Designing a minibinder against a bacterial peroxiredoxin

The starting design is a helical minibinder of 94 residues, modelled with its third and fourth helices against the target, a predicted bacterial peroxiredoxin. All the structures and binding outcomes here are computed, and none is measured.

Target sequence: MARILVHITTAPSDTTKAALAFLVAKTIMAEGHQLALFVAGDGVHLLTDKVAQATEGLGTGKLSEHLAAIDAGDAELYFSGLSAKARNIATEDIVLRKAQPAMPAKLVQLTVECDRVLCY

Starting design: HLSDSEFESKVREVKEKLEEMKRYAEAGDKERVREVKREIRELLKEMAKRVSKSQRFEFLDVVMDYFVALVEYGYAEFDEAFYEWIMRQLEKNQ

Co-folded model of the target and the binder:
């Protein structure tokens, strides 16, 4: 068992990478590891319903299905409050119900504390 | 808990003070920026103790307005400890 940070900034226009990032996050949980997820930058769009429903990667599946699986578990879920606010995304628009808005210091803390970091 | 009308009134007050802080920041009046920052902080502190579950998302939106303003003005003290305290109060009010 490891605690693994997945940091996602992928823009919605890169549908395969966006879906892959969350497929990897889901797989971390399925392998019995502790997932910490931090979505920032343009990646916060991926957490809105319209974008999540529209995003399917070639060989990396449907984003909406990956997100539902992640939200059903007990992962540590964060999104950048600053990134979301800059994009007029309200916290109530975030489809991960367990996700909390967080500041840059949380990302730094997770980076120091987690065993491994994956960036998408 | 705050009633919906009390909550809405406090949200408007915070937003008005955020506009005031912006005007002082644009004028280069650092002392006034710090004074208004303290006023907003006290309002958000009072609200965090009393917001209901149904008010949580709108409250977080106003909190984010405040922290975005702190980042944009560059010379206001960044309030990381206060953000963490707010999030803990919201957990308690569940």
């Amino acid at each position: 068992m490891a605690r693994i940070l997945v940091h996602i900034t992928t823009a919605p226009s890169d549908t395969t990478k966006a879906a892959l990032a969350f497929l990897v996050a889901k797989t971390i949980m399925a392998e019995g590891h502790q997932l910490a997820l931090f979505v920032a930058g343009d990646g916060v769009h991926l957490l809105t319903d319209k974008v999540a429903q529209a995003t399917e990667g070639l060989g990396t599946g449907k984003l909406s299905e990956h997100l539902a699986a992640i939200d059903a578990g007990d992962a540590e879920l964060y999104f950048s409050g600053l990134s979301a606010k800059a994009r007029n995304i309200a916290t109530e628009d975030i489809v991960l119900r367990k996700a909390q808005p967080a500041m840059p210091a949380k990302l730094v803390q997770l980076t120091v504390e987690c065993d491994r970091v994956l960036c998408y | 808990h705050l009633s919906d009308s009390e909550f809405e009134s406090k949200v408007r007050e915070v937003k008005e003070k955020l506009e005031e802080m912006k005007r002082y920041a644009e004028a280069g009046d650092k002392e006034r920026v710090r004074e208004v920052k303290r006023e907003i902080r006290e309002l958000l502190k009072e609200m965090a103790k009393r917001v209901s579950k149904s008010q949580r998302f709108e409250f977080l939106d106003v909190v984010m307005d405040y922290f975005v303003a702190l980042v944009e003005y560059g010379y206001a003290e960044f309030d990381e400890a206060f953000y963490e305290w707010i999030m803990r109060q919201l957990e308690k009010n569940q």

From the binder's third helix, Asp61 and Asp65 form salt bridges with the target's Lys85, while Met64 and Val68 lie against that same lysine. Met64 also reaches the target's Gly81, Pro101 and Met103. From the fourth helix, Tyr83 hydrogen-bonds to the backbone of Pro101 and rests on Met103. Each round makes replacements in the best design so far and is compared with it.

Would the p.Asp65Pro variant outcompete the starting design for the target?

Prediction: No, plausibly it would lose. The binder's Asp65 pairs with the target's Lys85, and with proline there the complex has no reliable pose. Proline cannot form the salt bridge and probably also disturbs the third helix, since it lacks a backbone hydrogen to donate.

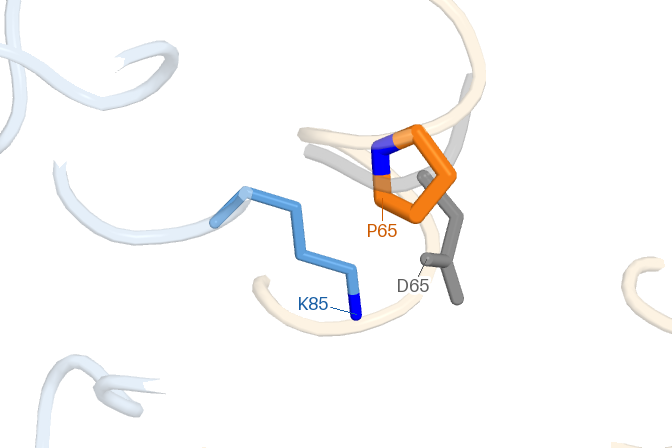
p.Asp65Pro overlaid on the earlier pose near Lys85, with the old side chain gray, the new one orange and target residues blue. Dashes in these pictures mark polar contacts in a single prediction; some don't hold up in repeat predictions, and the text doesn't count them.

How does p.Asp65Ala/p.Val71Ser/p.Tyr83His affect binding strength?

Prediction: It decreases. No dependable placement emerges. Alanine removes the charge facing the target's Lys85, serine puts a polar group where valine meets its Leu82, and histidine shortens the side chain that reaches its Pro101 backbone. Any of these could contribute.

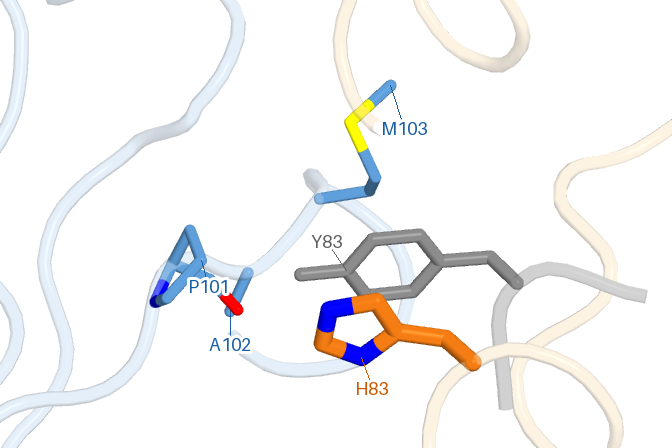
p.Tyr83His beside the target's Pro101, Ala102 and Met103.

Does p.Phe57Gln/p.Met64Phe/p.Glu91Leu make the binder less effective?

Prediction: Yes, less effective. The binder's Phe57 lies against the target's Thr91 and Glu92, its Met64 is central to the interface, and its Glu91 makes no lasting contact. The variant's pose is uncertain. A rigid ring may fit poorly where flexible methionine sits, though that replacement is not tested alone.

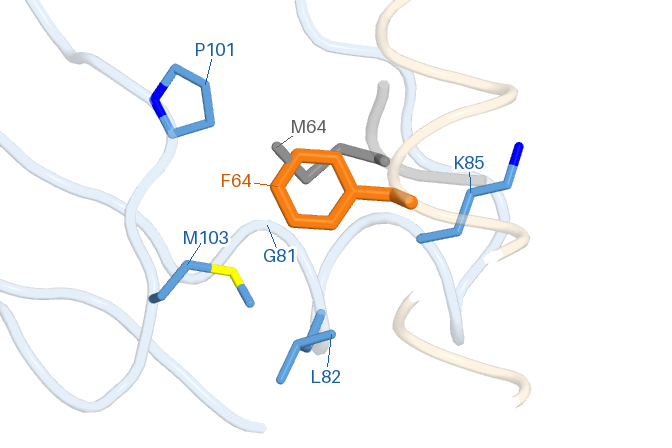
p.Met64Phe among the target's Gly81, Lys85, Pro101 and Met103.

Would p.Met64Leu/p.Asp65Trp/p.Tyr83Val be expected to raise or lower binding?

Prediction: Lower it, most likely. This variant cannot be placed with confidence. It gives up a salt bridge to the target's Lys85 and the hydrogen bond to its Pro101, and it puts a shorter, branched side chain at the central position 64. Their separate effects are unknown.

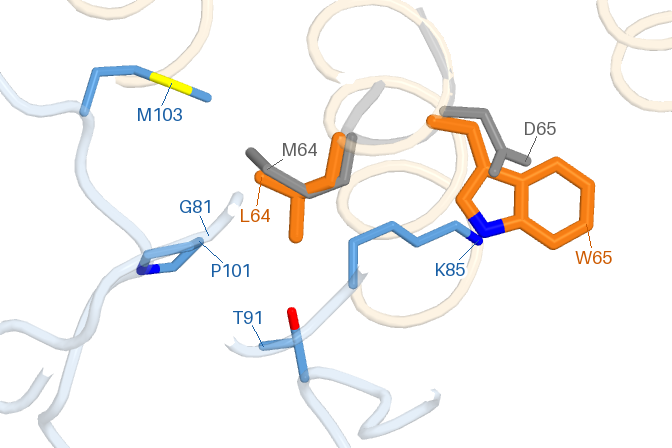
p.Met64Leu/p.Asp65Trp overlaid on the earlier pose near the target's Gly81, Lys85 and Met103.

Would p.Asp61Ser/p.Asp65Leu/p.Val71Ala count as an affinity-maturing change?

Prediction: No, it erodes affinity. Both acidic partners of the target's Lys85 disappear, and the side chain touching its Leu82 shrinks. Leaving the lysine without a countercharge may be why no settled pose is found.

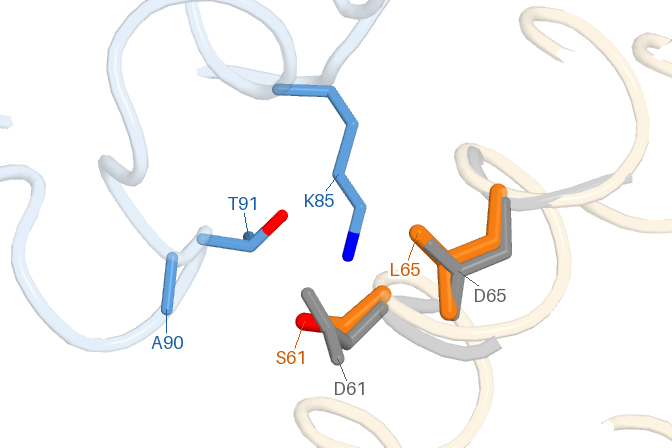
p.Asp61Ser/p.Asp65Leu overlaid on the earlier pose near the target's Lys85, Ala90 and Thr91.

What is the binding verdict on p.Phe57Arg/p.Asp61Gln/p.Asp65Gln?

Prediction: Unfavorable, with weaker binding. Arginine replaces the ring beside the target's Thr91 and Glu92, glutamines replace both aspartates at its Lys85, and the pose becomes unreliable. Glutamine can hydrogen-bond but is neutral, so the lost charge is a reasonable suspect. The starting design remains in the lead.

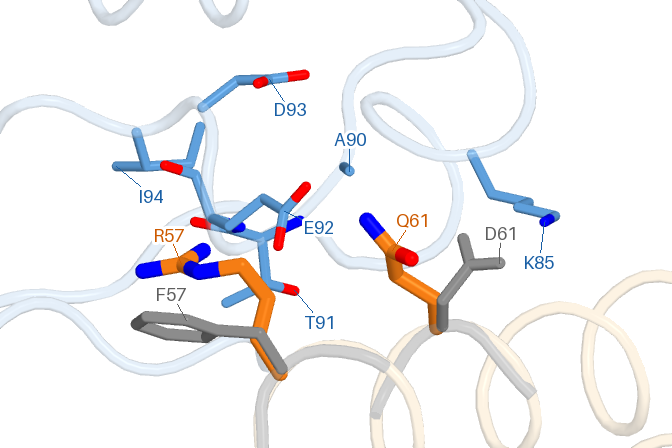
p.Phe57Arg/p.Asp61Gln overlaid on the earlier pose near the target's Lys85, Thr91 and Glu92.

Would the p.Phe57Asn variant outcompete the best design so far?

Prediction: Yes, plausibly by a wide margin. Asparagine keeps the contact with the target's Thr91 and adds a hydrogen bond to Glu92, which phenylalanine can only lean against. The binder's Asp61 trades its Lys85 salt bridge for contact with Ala90 and hydrogen bonds to Thr91, including its backbone. A small amide seems to suit this polar patch and may let the helix settle differently. The replacement is carried forward.

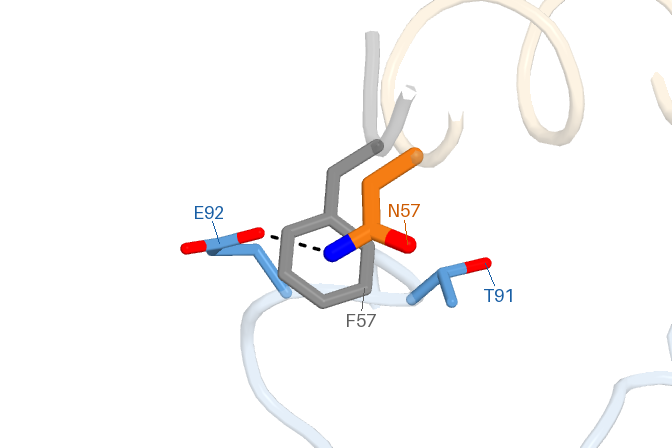
p.Phe57Asn beside the target's Thr91 and Glu92.

What does p.Asn57Arg/p.Val68Pro/p.Glu84Lys do to binding strength?

Prediction: It decreases sharply. No trustworthy pose remains. Long arginine replaces the asparagine bonded to the target's Glu92, proline enters the third helix where valine meets Lys85, and a positive charge replaces a glutamate that grazes the target's Lys106. Poor fit, helix distortion and repulsion are all possible causes.

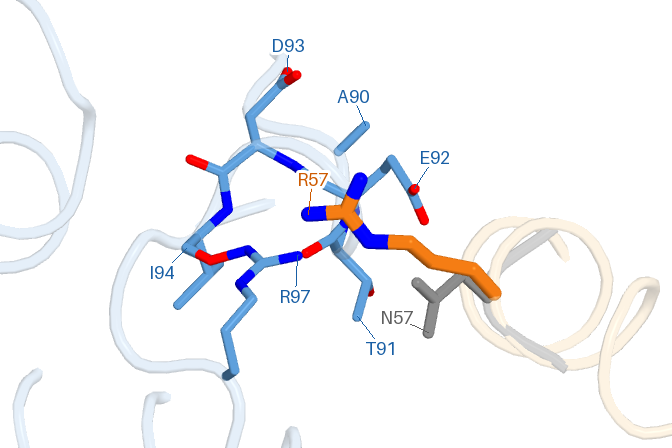
p.Asn57Arg overlaid on the earlier pose near the target's Thr91, Glu92 and Asp93.

Does p.Glu80Gln leave the binder less effective?

Prediction: Yes, less effective. In the fourth helix, Glu80 touches the target's Met103 and Ala105, whereas glutamine keeps only Ala105. Contact with the target's Leu82 also passes from the binder's Phe78 to Val71. The two side chains are similar in size, which suggests that the charge matters, perhaps because the target's Lys106 is near.

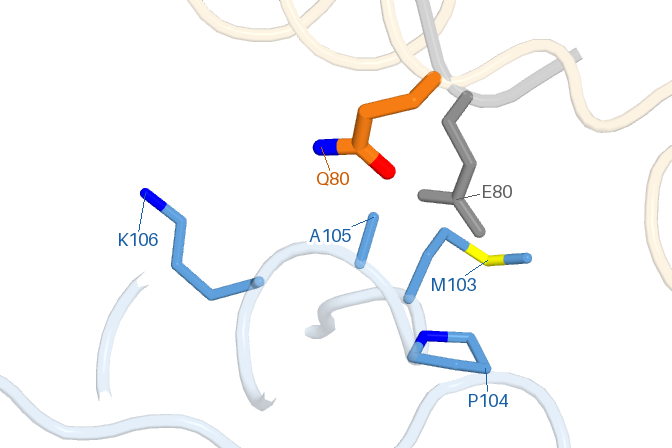
p.Glu80Gln beside the target's Met103, Ala105 and Lys106.

Should p.Glu8Gln/p.Arg34Glu/p.Tyr83Met raise or lower binding?

Prediction: Raise it, most likely. Positions 8 and 34, in the binder's first two helices, have no stable target contact before or after. Tyr83 bonds to the target's Pro101 backbone and lies against Ala102 and Met103, while methionine only brushes Pro101. The contacts do not explain the gain, and no single replacement can be credited. All three are kept.

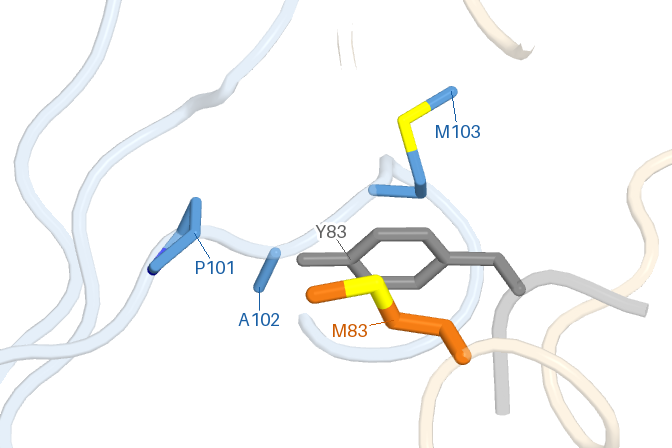
p.Tyr83Met beside the target's Pro101, Ala102 and Met103.

Is p.Asp65Trp an affinity-maturing change?

Prediction: No, it erodes affinity severely. Tryptophan rests against the target's Lys85 but cannot replace the salt bridge. The lysine also loses a backbone hydrogen bond with the binder's Asp61 and its contact with Met64. Every variant lacking Asp65 has fared worse, which points to a need for negative charge here.

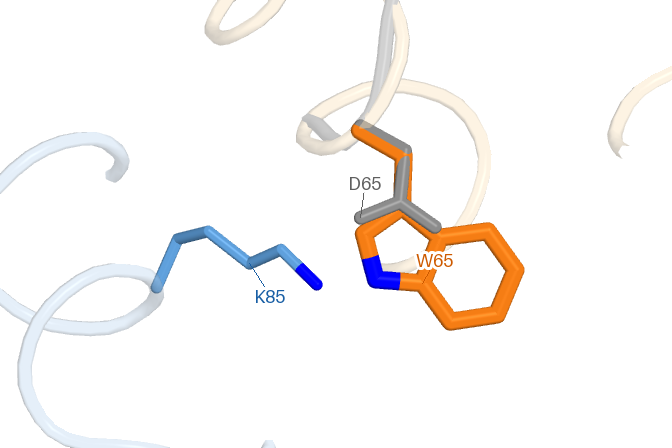
p.Asp65Trp beside the target's Lys85.

What is the verdict on p.Phe67Ala?

Prediction: Favorable, with stronger binding. At this third-helix position, alanine touches the target's Met103 just as phenylalanine does. The ring may be more bulk than the spot needs, and alanine favors helices, but the contacts themselves reveal no cause. Ala67 is carried forward.

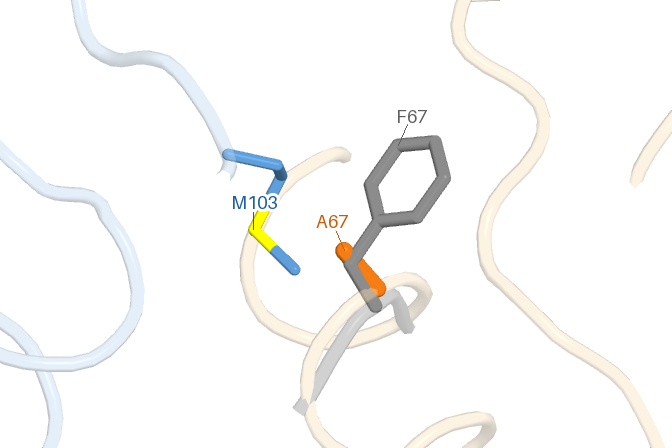
p.Phe67Ala beside the target's Met103.

Would the p.Met83Phe variant outcompete the best design so far?

Prediction: No, plausibly it would lose badly. Phenylalanine covers the target's Pro101, Ala102 and Met103, where methionine only skims Pro101. However, the binder's Met64 loses Pro101, and its Asp61 loses the backbone hydrogen bond with Lys85. With these neighbors, the ring may gain its contacts at the third helix's expense.

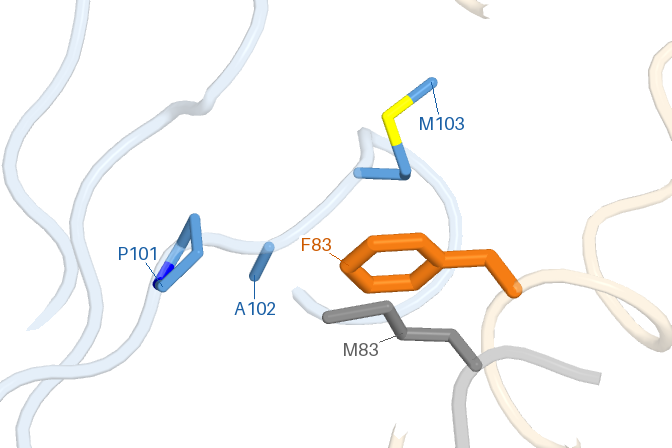
p.Met83Phe beside the target's Pro101, Ala102 and Met103.

How does p.Leu60Asn affect binding strength?

Prediction: It falls steeply. Leu60, in the binder's third helix, sits against the target's Pro101, and with asparagine the pose is no longer dependable. A proline ring offers a nonpolar surface, which a polar amide probably covers poorly.

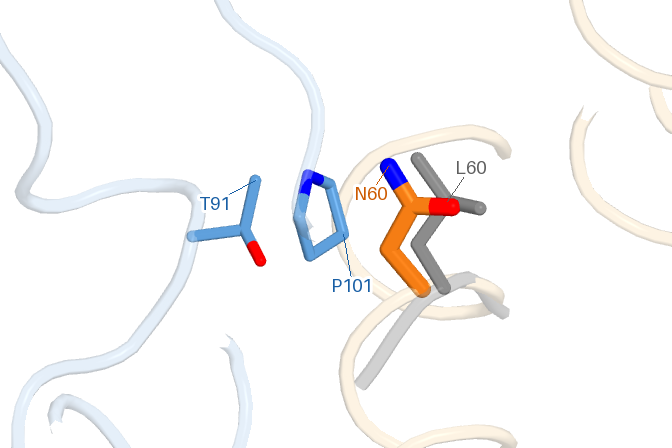
p.Leu60Asn near the target's Thr91 and Pro101.

Does p.Asp4Glu/p.Met83Phe/p.Trp85Tyr make the binder less effective?

Prediction: Yes, less effective. Binder positions 4 and 85 make no consistent target contact in either form. Phe83 meets the target's Pro101 more fully than methionine does, but does not engage Ala102 or Met103. The loss agrees with the result for Phe83 alone, though the contacts do little to explain it.

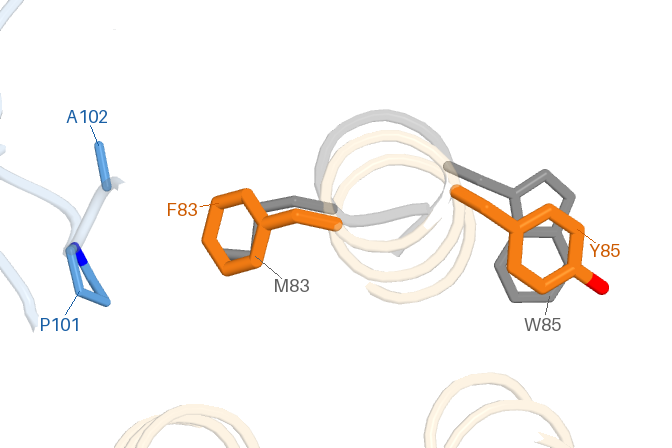
p.Met83Phe/p.Trp85Tyr, with the target's Pro101 and Ala102.

Would p.Phe78Glu/p.Asp79Ala/p.Met83Phe be expected to raise or lower binding?

Prediction: Raise it, most likely. In the fourth helix, position 78 gives up its contact with the target's Met103, position 79 begins to graze that residue, and Phe83 spreads across Pro101, Ala102 and Met103. The binder's Arg56 gains a hydrogen bond to the target's Gln100, and its Glu80 gains contact with Met103 and a bond to the Ala105 backbone. Meanwhile the binder's Met64 loses Pro101, and its Glu80 and Glu84 lose salt bridges to Lys106.

Since Phe83 alone is harmful, its effect appears to depend on its neighbors. Removing the ring at 78 may make room around Met103, although the replacements at 78 and 79 are not tested separately. All three are kept.

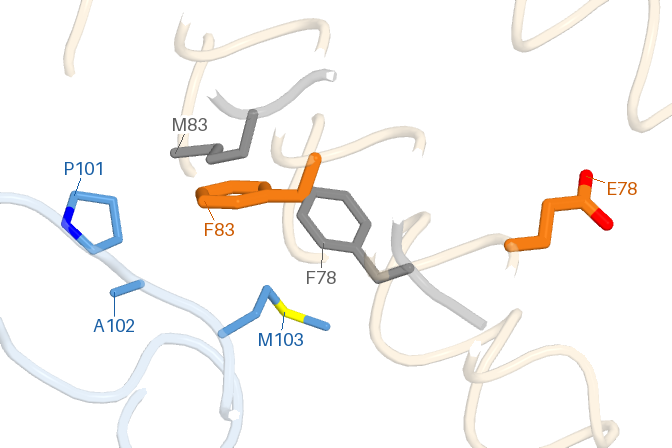
p.Phe78Glu/p.Met83Phe near the target's Pro101, Ala102 and Met103.

Would p.Lys17Leu count as affinity-maturing?

Prediction: No, affinity stays about flat. Position 17 lies in the binder's first helix, where neither lysine nor leucine makes a steady target contact. The replacement is not kept.

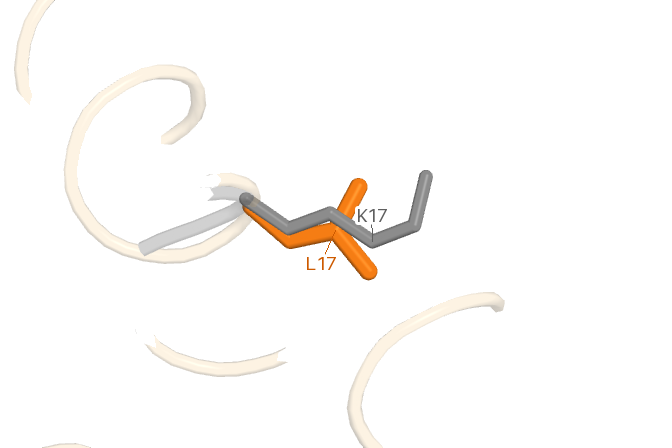
p.Lys17Leu, with no target residue close enough to be drawn.

The best design overall carries p.Glu8Gln/p.Arg34Glu/p.Phe57Asn/p.Phe67Ala/p.Phe78Glu/p.Asp79Ala/p.Tyr83Phe relative to the start. It is predicted to bind far better, and its interface is modelled with confidence.

Final design: HLSDSEFQSKVREVKEKLEEMKRYAEAGDKERVEEVKREIRELLKEMAKRVSKSQRNEFLDVVMDYAVALVEYGYAEEAEAFFEWIMRQLEKNQ

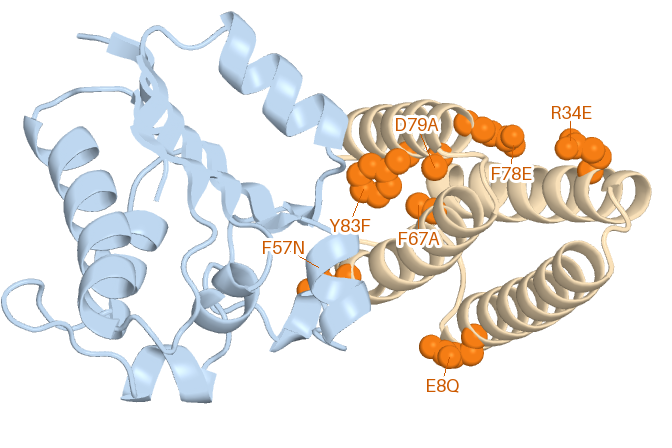
The final complex, with the target pale blue, the binder pale orange and side chains that differ from the start as orange spheres.

What does this target want from a binder? Around its Lys85, the predictions favor an acidic side chain at binder position 65, flanked by nonpolar Met64 and Val68. At its Ala90 to Glu92 patch, they favor short polar residues, with Asn57 against Thr91 and Asp61 hydrogen-bonded to it.

Along the target's stretch from Gln100 to Ala105, they favor hydrophobic Leu60 on Pro101, small Ala67 at Met103 and glutamate at 80, with Arg56 and Met87 meeting Gln100. Phenylalanine at 83 is favored only in the company of Glu78 and Ala79. The changes they suggest avoiding are loss of the charge at 65 or 80, a polar residue at 60, proline in the third helix and, more tentatively, several bulky rings crowded around Met103.